# Fitting a minibinder to a bacterial DUF6984 protein

The binder covers a surface of β-strands and neighboring loops on a bacterial DUF6984 domain-containing protein. Acidic side chains lie there among aromatic and aliphatic ones, and the 66-residue minibinder meets them mainly with its first helix and a loop that follows it.

Target sequence: MIRLQPLPIYREPAAHERKLMDLLVAPDFPGVEQIREQLRSCNVREIDDEGSLGLQIQSAVTASVITRVPVELYAPDMDGFDVHVLLHVVDGICQEIEIYKDAPGPIRKLPERWNYFVPSSGGSNP

Starting binder sequence: HKPDINDNEDARLIRRAYRHFRHVRTLRGLPPIFWGQIQEMWVEDGYVYLRTADGLNVAPLEDVLR

The two are predicted to dock like this:
Amino acid sequence: MIRLQPLPIYREPAAHERKLMDLLVAPDFPGVEQIREQLRSCNVREIDDEGSLGLQIQSAVTASVITRVPVELYAPDMDGFDVHVLLHVVDGICQEIEIYKDAPGPIRKLPERWNYFVPSSGGSNP
Amino acid sequence: HKPDINDNEDARLIRRAYRHFRHVRTLRGLPPIFWGQIQEMWVEDGYVYLRTADGLNVAPLEDVLR
Repeated sequence: MIRLQPLPIYREPAAHERKLMDLLVAPDFPGVEQIREQLRSCNVREIDDEGSLGLQIQSAVTASVITRVPVELYAPDMDGFDVHVLLHVVDGICQEIEIYKDAPGPIRKLPERWNYFVPSSGGSNP
Repeated sequence: HKPDINDNEDARLIRRAYRHFRHVRTLRGLPPIFWGQIQEMWVEDGYVYLRTADGLNVAPLEDVLR
């Protein structure tokens, strides 16, 4: 990319962004307590037109997650194609909330109700 | 080449593959792939291979990068 425009400045999360953060940490998964602490005091910046957020974590706590994306939300947009929300964790620190639609074109309305995918959740591991 | 899903450069390729296969599966009316279901991914002879519990997804690298 050879764009000269800088990314936006970090800011406090908006109300709808805080709601997404609360949803992402609602299920139980390895590292979620530390992630909840990280997100409680974080700043955000927009990194694309879909509303994906770069995260600035100020906490010193790290999360022992089992995968880079320990939780994923999904729900259909108004045209029936799914929108996904992915929490990316690198070296125990939340880096990004990715928002992605399964089809070309813009997200028409961000869903209010979401389904969850949590890998290796709930003590089913032998 | 076997990307490391925790490496940021490799994660960019995994993200492109994930998005590509989700799009393809959506068009075919198949169940979605979730990032946490990815068991491994690799690139061989110009193709991207992405394995999940329900099978192997394959596409040309140029399609994944488009």

All structures and binding outcomes here come from predictions of the interface, and no experiment backs them. Each variant makes one edit to the template, meaning the best design so far. Every target residue mentioned is numbered 67 or higher, so lower numbers belong to the binder.

## The loop beside target Phe117

What does aspartate in place of Gln37 do to binding? This loop glutamine rests against the target's Phe117. The edit is predicted to impair binding, so the starting design remains the template. The variant has no reliable modelled placement, but a shorter, negatively charged side chain is plausibly a poor neighbor for an aromatic ring.

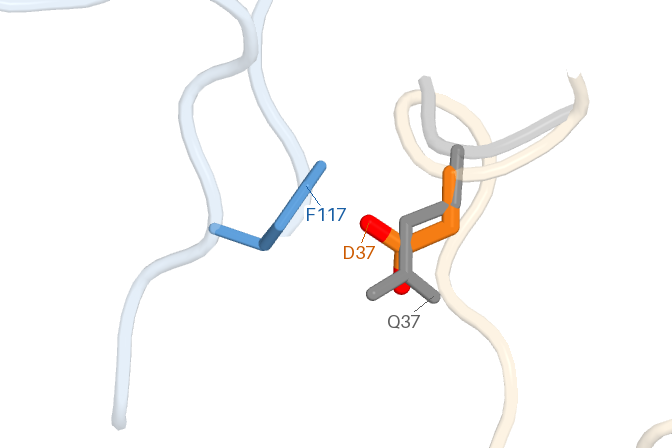
Aspartate (orange) in place of Gln37 (gray) near target Phe117 (blue), with the variant overlaid on the template's pose. In every panel, a dashed line is a polar contact in that particular model; the text counts only contacts that most of the models share.

Should you expect valine in place of Gln37, against the same ring, to boost binding? No, expect about the same binding, and Gln37 stays. Valine also lies against Phe117, which suggests that this contact does not need an amide.

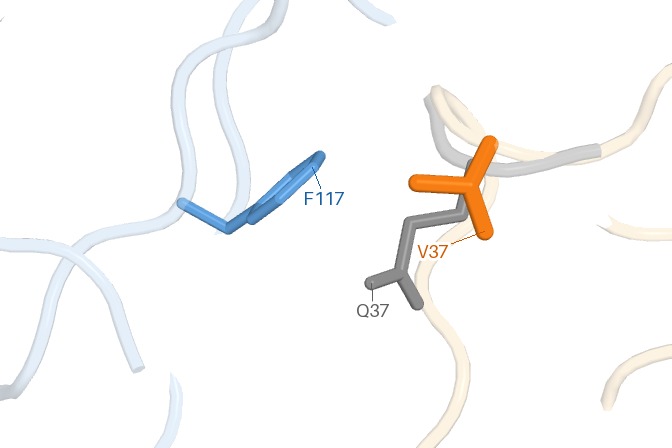
Valine in place of Gln37, beside target Phe117.

## The helix across the strands

In what direction, if any, does serine in place of Arg15 move binding? This helix arginine forms salt bridges with the target's Glu96 and Glu98 and leans on the latter, though it also sits near the positive Arg68. Predicted binding moves downward, and Arg15 stays. No dependable complex emerges, perhaps because a short, neutral serine cannot pair with the glutamates as arginine does.

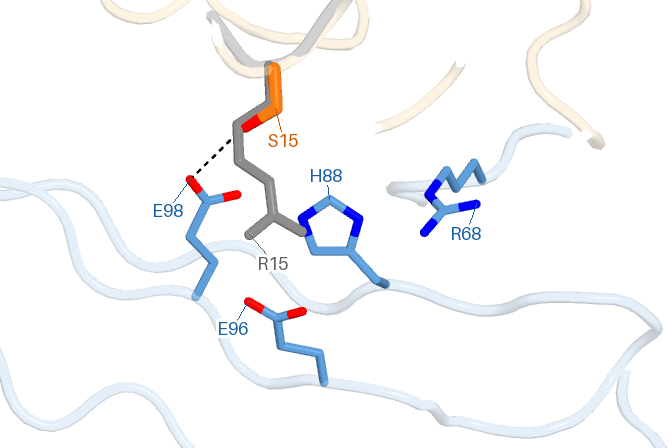
Serine in place of Arg15, with target Arg68, His88, Glu96 and Glu98.

Does glutamine in place of His23, a helix residue touching the target's Pro104, make a better, worse or equivalent binder? The prediction is a worse binder, so His23 is kept. The variant's position on the target is uncertain, but histidine's flat ring may fit this target loop better than a flexible amide.

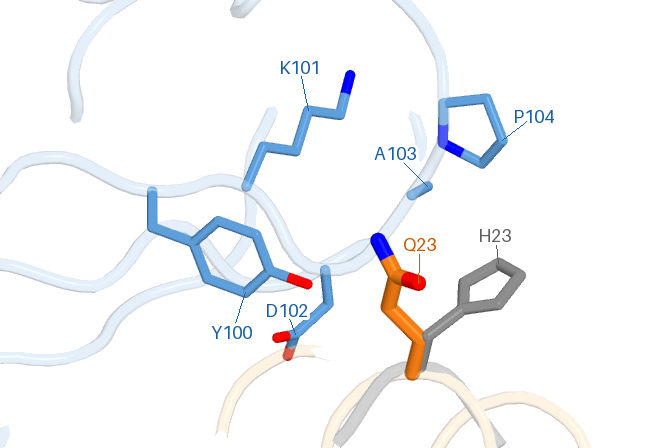
Glutamine in place of His23, overlaid on the template's pose near target residues Tyr100 through Pro104.

What happens to binding with leucine in place of Tyr18? From the helix, the tyrosine hydrogen-bonds to the target's Glu72 and contacts Leu86. The edit enhances predicted binding, and this variant becomes the template.

Leu18 has no lasting contact with the target, but its surroundings shift. Arg22 gains a salt bridge to Glu72 and loses its hydrogen bond to His84, Pro32 settles against His84, and Thr26 loses its hydrogen bond to Asp102. Removing the bulky ring may let the neighbors seat themselves better.

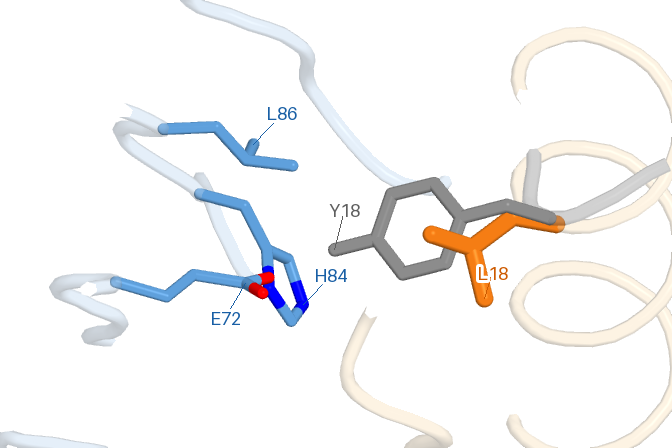
Leucine in place of Tyr18, with target Glu72, His84 and Leu86.

Is asparagine in place of Arg22 likely to boost binding? This helix arginine now forms salt bridges with the target's Glu72 and Asp102 and lies against His84 and Asp102. Yes, a boost is predicted, and Asn22 joins Leu18 in the template.

Asn22 hydrogen-bonds to Tyr100 and touches Asp102. His23 gains contact with Phe81 and Asp102, and Asn6 gains a backbone hydrogen bond with Arg68, while Arg19 loses its salt bridge to Glu98. A compact polar residue may let the helix fit more closely, outweighing the lost charge pairs.

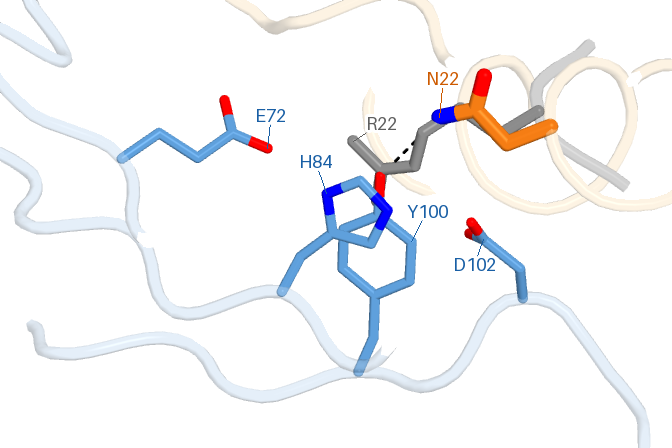
Asparagine in place of Arg22, with target Glu72, His84, Tyr100 and Asp102.

## Between target Arg68 and Phe81

Which way, if any, does leucine in place of Ala11 shift binding? In the template, this helix alanine only grazes the target's Arg68. Computed binding shifts downward, and Ala11 stays. Leucine does press against Arg68, and Pro32 gains contact with Tyr74, but Asn6 and Asn8 lose their hydrogen bonds to Arg68. The added bulk probably disturbs that polar arrangement.

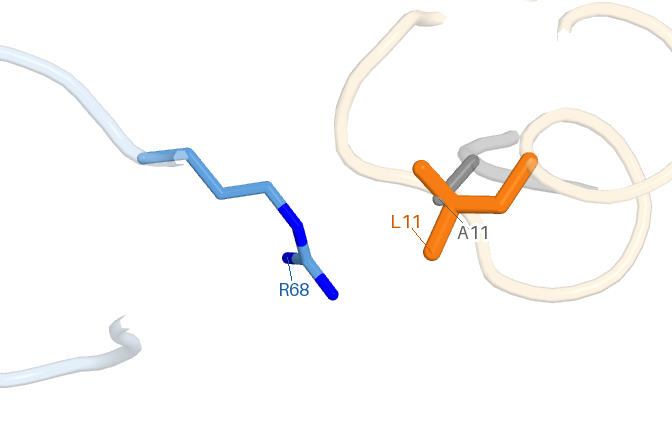
Leucine in place of Ala11, beside target Arg68.

Is the binder better, worse or equivalent with valine in place of Thr26, a helix residue resting on the target's Phe81? It is predicted to be equivalent, and the template is unchanged. Valine, similar in shape, keeps the Phe81 contact. Elsewhere Arg19 regains Glu98 and His23 trades Phe81 for Pro104, while Asn6 loses its bond to Arg68 and Asn22 its contact with Asp102. These shifts appear to cancel.

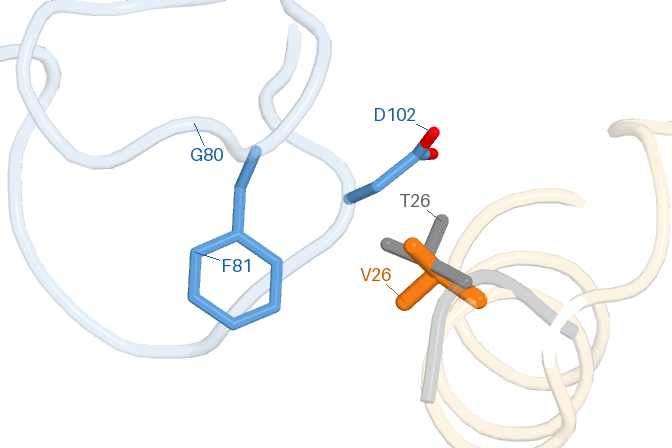
Valine in place of Thr26, with target Gly80, Phe81 and Asp102.

How does tyrosine in place of Arg15, the partner of the target's Glu96 and Glu98, affect binding? It severely impairs predicted binding and is not kept. The variant cannot be placed with confidence. Like serine, tyrosine lacks the positive charge, and its rigid ring may also crowd the site.

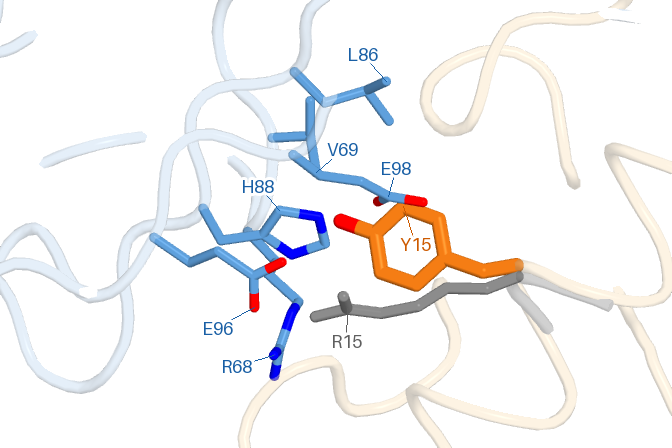
Tyrosine in place of Arg15, overlaid on the template's pose near target Arg68, His88, Glu96 and Glu98.

Would you expect a boost from lysine in place of Thr26, where the threonine rests on the target's Phe81? Yes, the prediction shows a boost, and Lys26 enters the template.

Lysine keeps the Phe81 contact, touches Asp102, hydrogen-bonds to the backbone of Gly80 and forms a salt bridge with Asp82. Arg19 regains its bridge to Glu98, while Asn22 loses contact with Asp102. The likely advantage over threonine and valine is reach: lysine's carbon chain covers the ring while its charged tip finds polar partners.

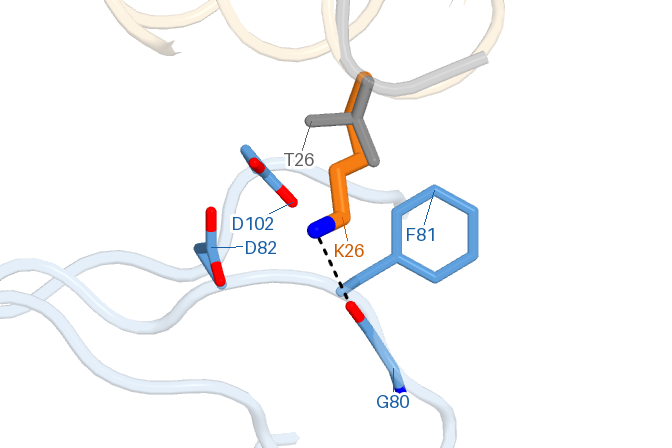
Lysine in place of Thr26, with target Gly80, Phe81, Asp82 and Asp102.

In what direction does binding go with leucine in place of Ile5? This residue, in the loop before the helix, only brushes the target's Thr67 and Arg68. Predicted binding stays put, and so does the template. Leucine merely grazes Arg68, so the position probably contributes little with either side chain.

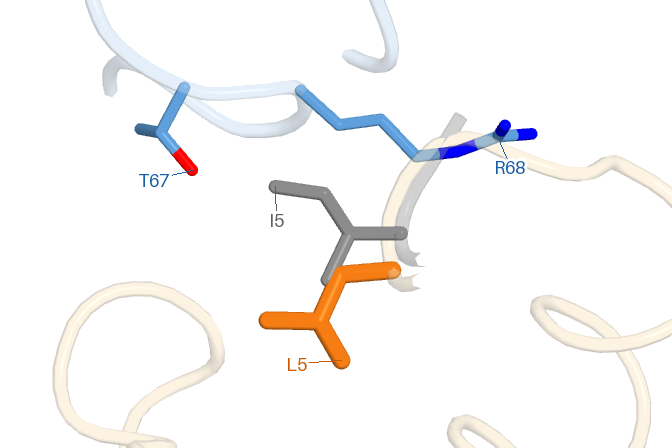
Leucine in place of Ile5, near target Thr67 and Arg68.

With Lys26 present, is tyrosine in place of Arg15 better, worse or equivalent? The arginine still bridges the target's Glu96 and Glu98. The modelled binder is far worse, and Arg15 remains. Again no trustworthy placement emerges, suggesting that the new salt bridge farther along the helix cannot compensate.

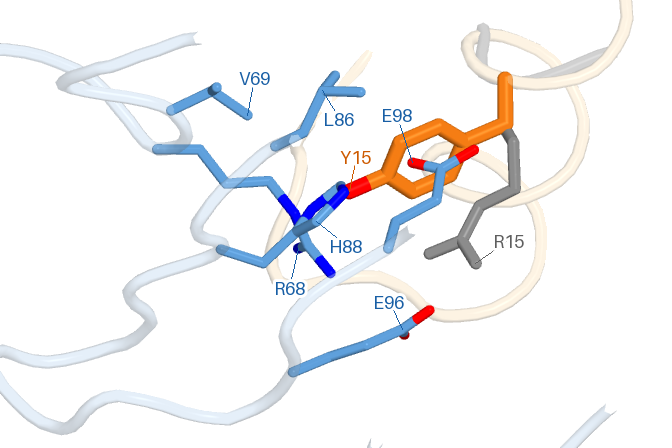
Tyrosine in place of Arg15, overlaid on the template's pose with target Arg68, Val69, Leu86, His88, Glu96 and Glu98.

What does valine in place of Leu27, another helix residue against the target's Phe81, do to binding? It leaves predicted binding about unchanged, and Leu27 stays. The shorter valine scarcely reaches Phe81, while Arg19 gains packing against Glu98. Full contact from position 27 seems dispensable, perhaps because His23 and Lys26 also cover the ring.

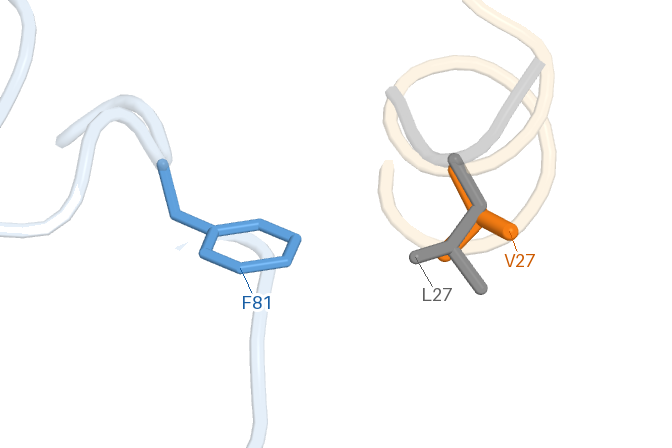
Valine in place of Leu27, beside target Phe81.

## Around target Glu72, and the binder's N-terminal loop

Should aspartate in place of Phe34 boost binding? This loop phenylalanine nestles among the target's Glu72, Tyr74, His84 and Phe117. No, expect a steep decline, and Phe34 is retained. With no credible complex to inspect, the likely explanation is that aspartate removes broad ring packing and brings a negative charge near Glu72.

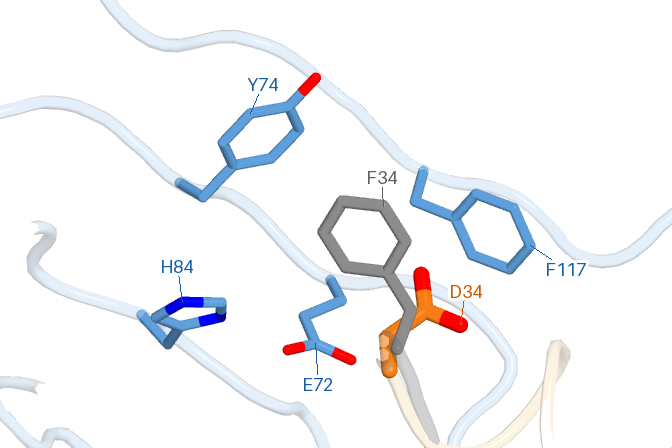
Aspartate in place of Phe34, overlaid on the template's pose among target Glu72, Tyr74, His84 and Phe117.

Which way does arginine in place of Asn22 move binding in the current template, where the asparagine hydrogen-bonds to the target's Tyr100? The prediction moves downward, so Asn22 stays. Arginine recovers its salt bridges with Glu72 and Asp102 and its packing against His84 and Asp102, but gives up the Tyr100 bond. Both comparisons at this position suggest that accommodating a long, charged side chain costs more than those bridges return.

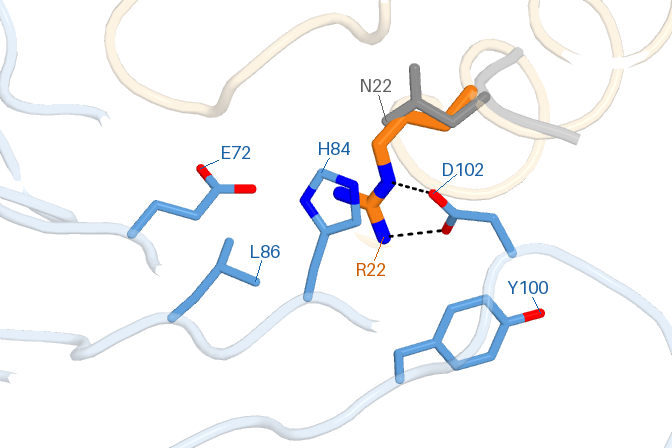
Arginine in place of Asn22, with target Glu72, His84, Tyr100 and Asp102.

How would you rate aspartate in place of Asn6: better, worse or equivalent? This loop asparagine now makes only glancing contact with the target's Arg68. The variant is computed to be equivalent and is not carried forward. Aspartate sits near the target's like-charged Asp91, but any repulsion seems minor, possibly because water screens it.

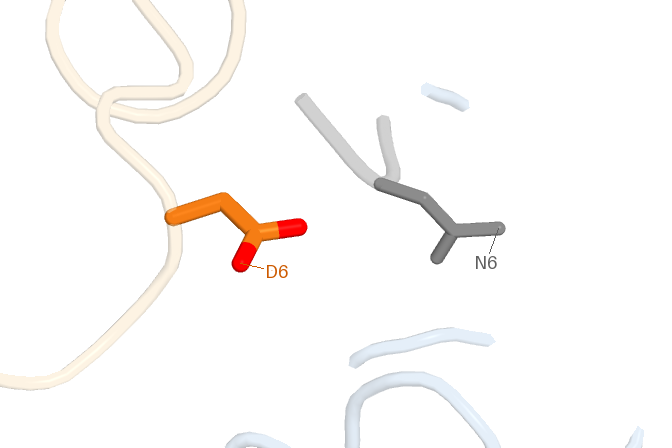
Aspartate in place of Asn6, with the template overlaid on the variant's pose and no target residue near enough to draw.

What is the effect of arginine in place of Phe34, whose ring touches the target's Glu72, Tyr74, His84 and Phe117? It greatly impairs predicted binding, and Phe34 stays.

Arginine still contacts Glu72, Tyr74 and Phe117 and adds a hydrogen bond to Tyr74, but misses His84. Along the helix, Arg19 loses its Glu98 bridge, Asn22 trades its Tyr100 bond for contact with Asp102, and Arg15 is no longer close to Arg68. These changes only partly explain so large a drop. Since both charges fare badly here, the site probably prefers a neutral ring.

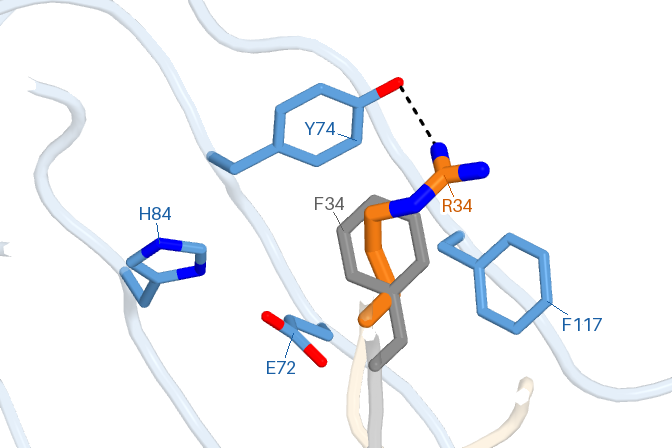
Arginine in place of Phe34, among target Glu72, Tyr74, His84 and Phe117.

## The whole interface

The best design has leucine in place of Tyr18, asparagine in place of Arg22 and lysine in place of Thr26. Its interface is confidently modelled, and its predicted binding ranks far above that of the start.

Final binder sequence: HKPDINDNEDARLIRRALRHFNHVRKLRGLPPIFWGQIQEMWVEDGYVYLRTADGLNVAPLEDVLR

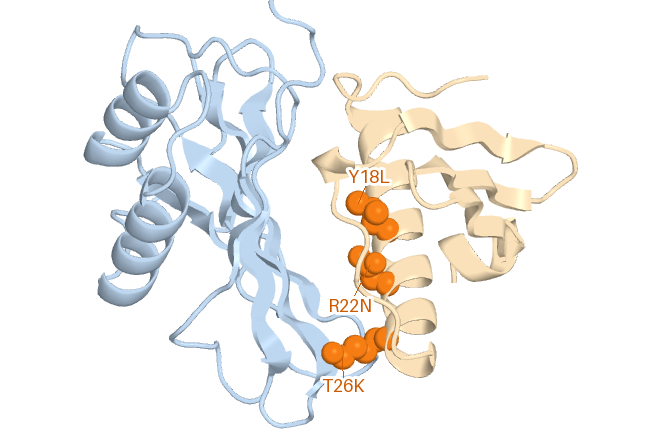
The final complex, with the target in pale blue, the binder in pale orange and the side chains that differ from the start as orange spheres.

The predictions favor two anchors on the binder: arginine at 15, pairing with the target's Glu96 and Glu98, and phenylalanine at 34, among Tyr74, His84 and Phe117. Along the helix they prefer leucine to tyrosine at 18, a compact asparagine at 22, histidine at 23, and a lysine at 26 that reaches across Phe81 to Asp82. Binder residues Asn8, Arg19, Pro32 and Trp35 also line the interface, though no variant tests them.

Positions 5, 6 and 27 tolerate the similar side chains tried, and 37 accepts valine. The predictions disfavor removing the charge at 15, placing either charge at 34, adding bulk at 11 or putting aspartate at 37. As position 22 shows, they can also favor a smaller side chain over one that makes more salt bridges.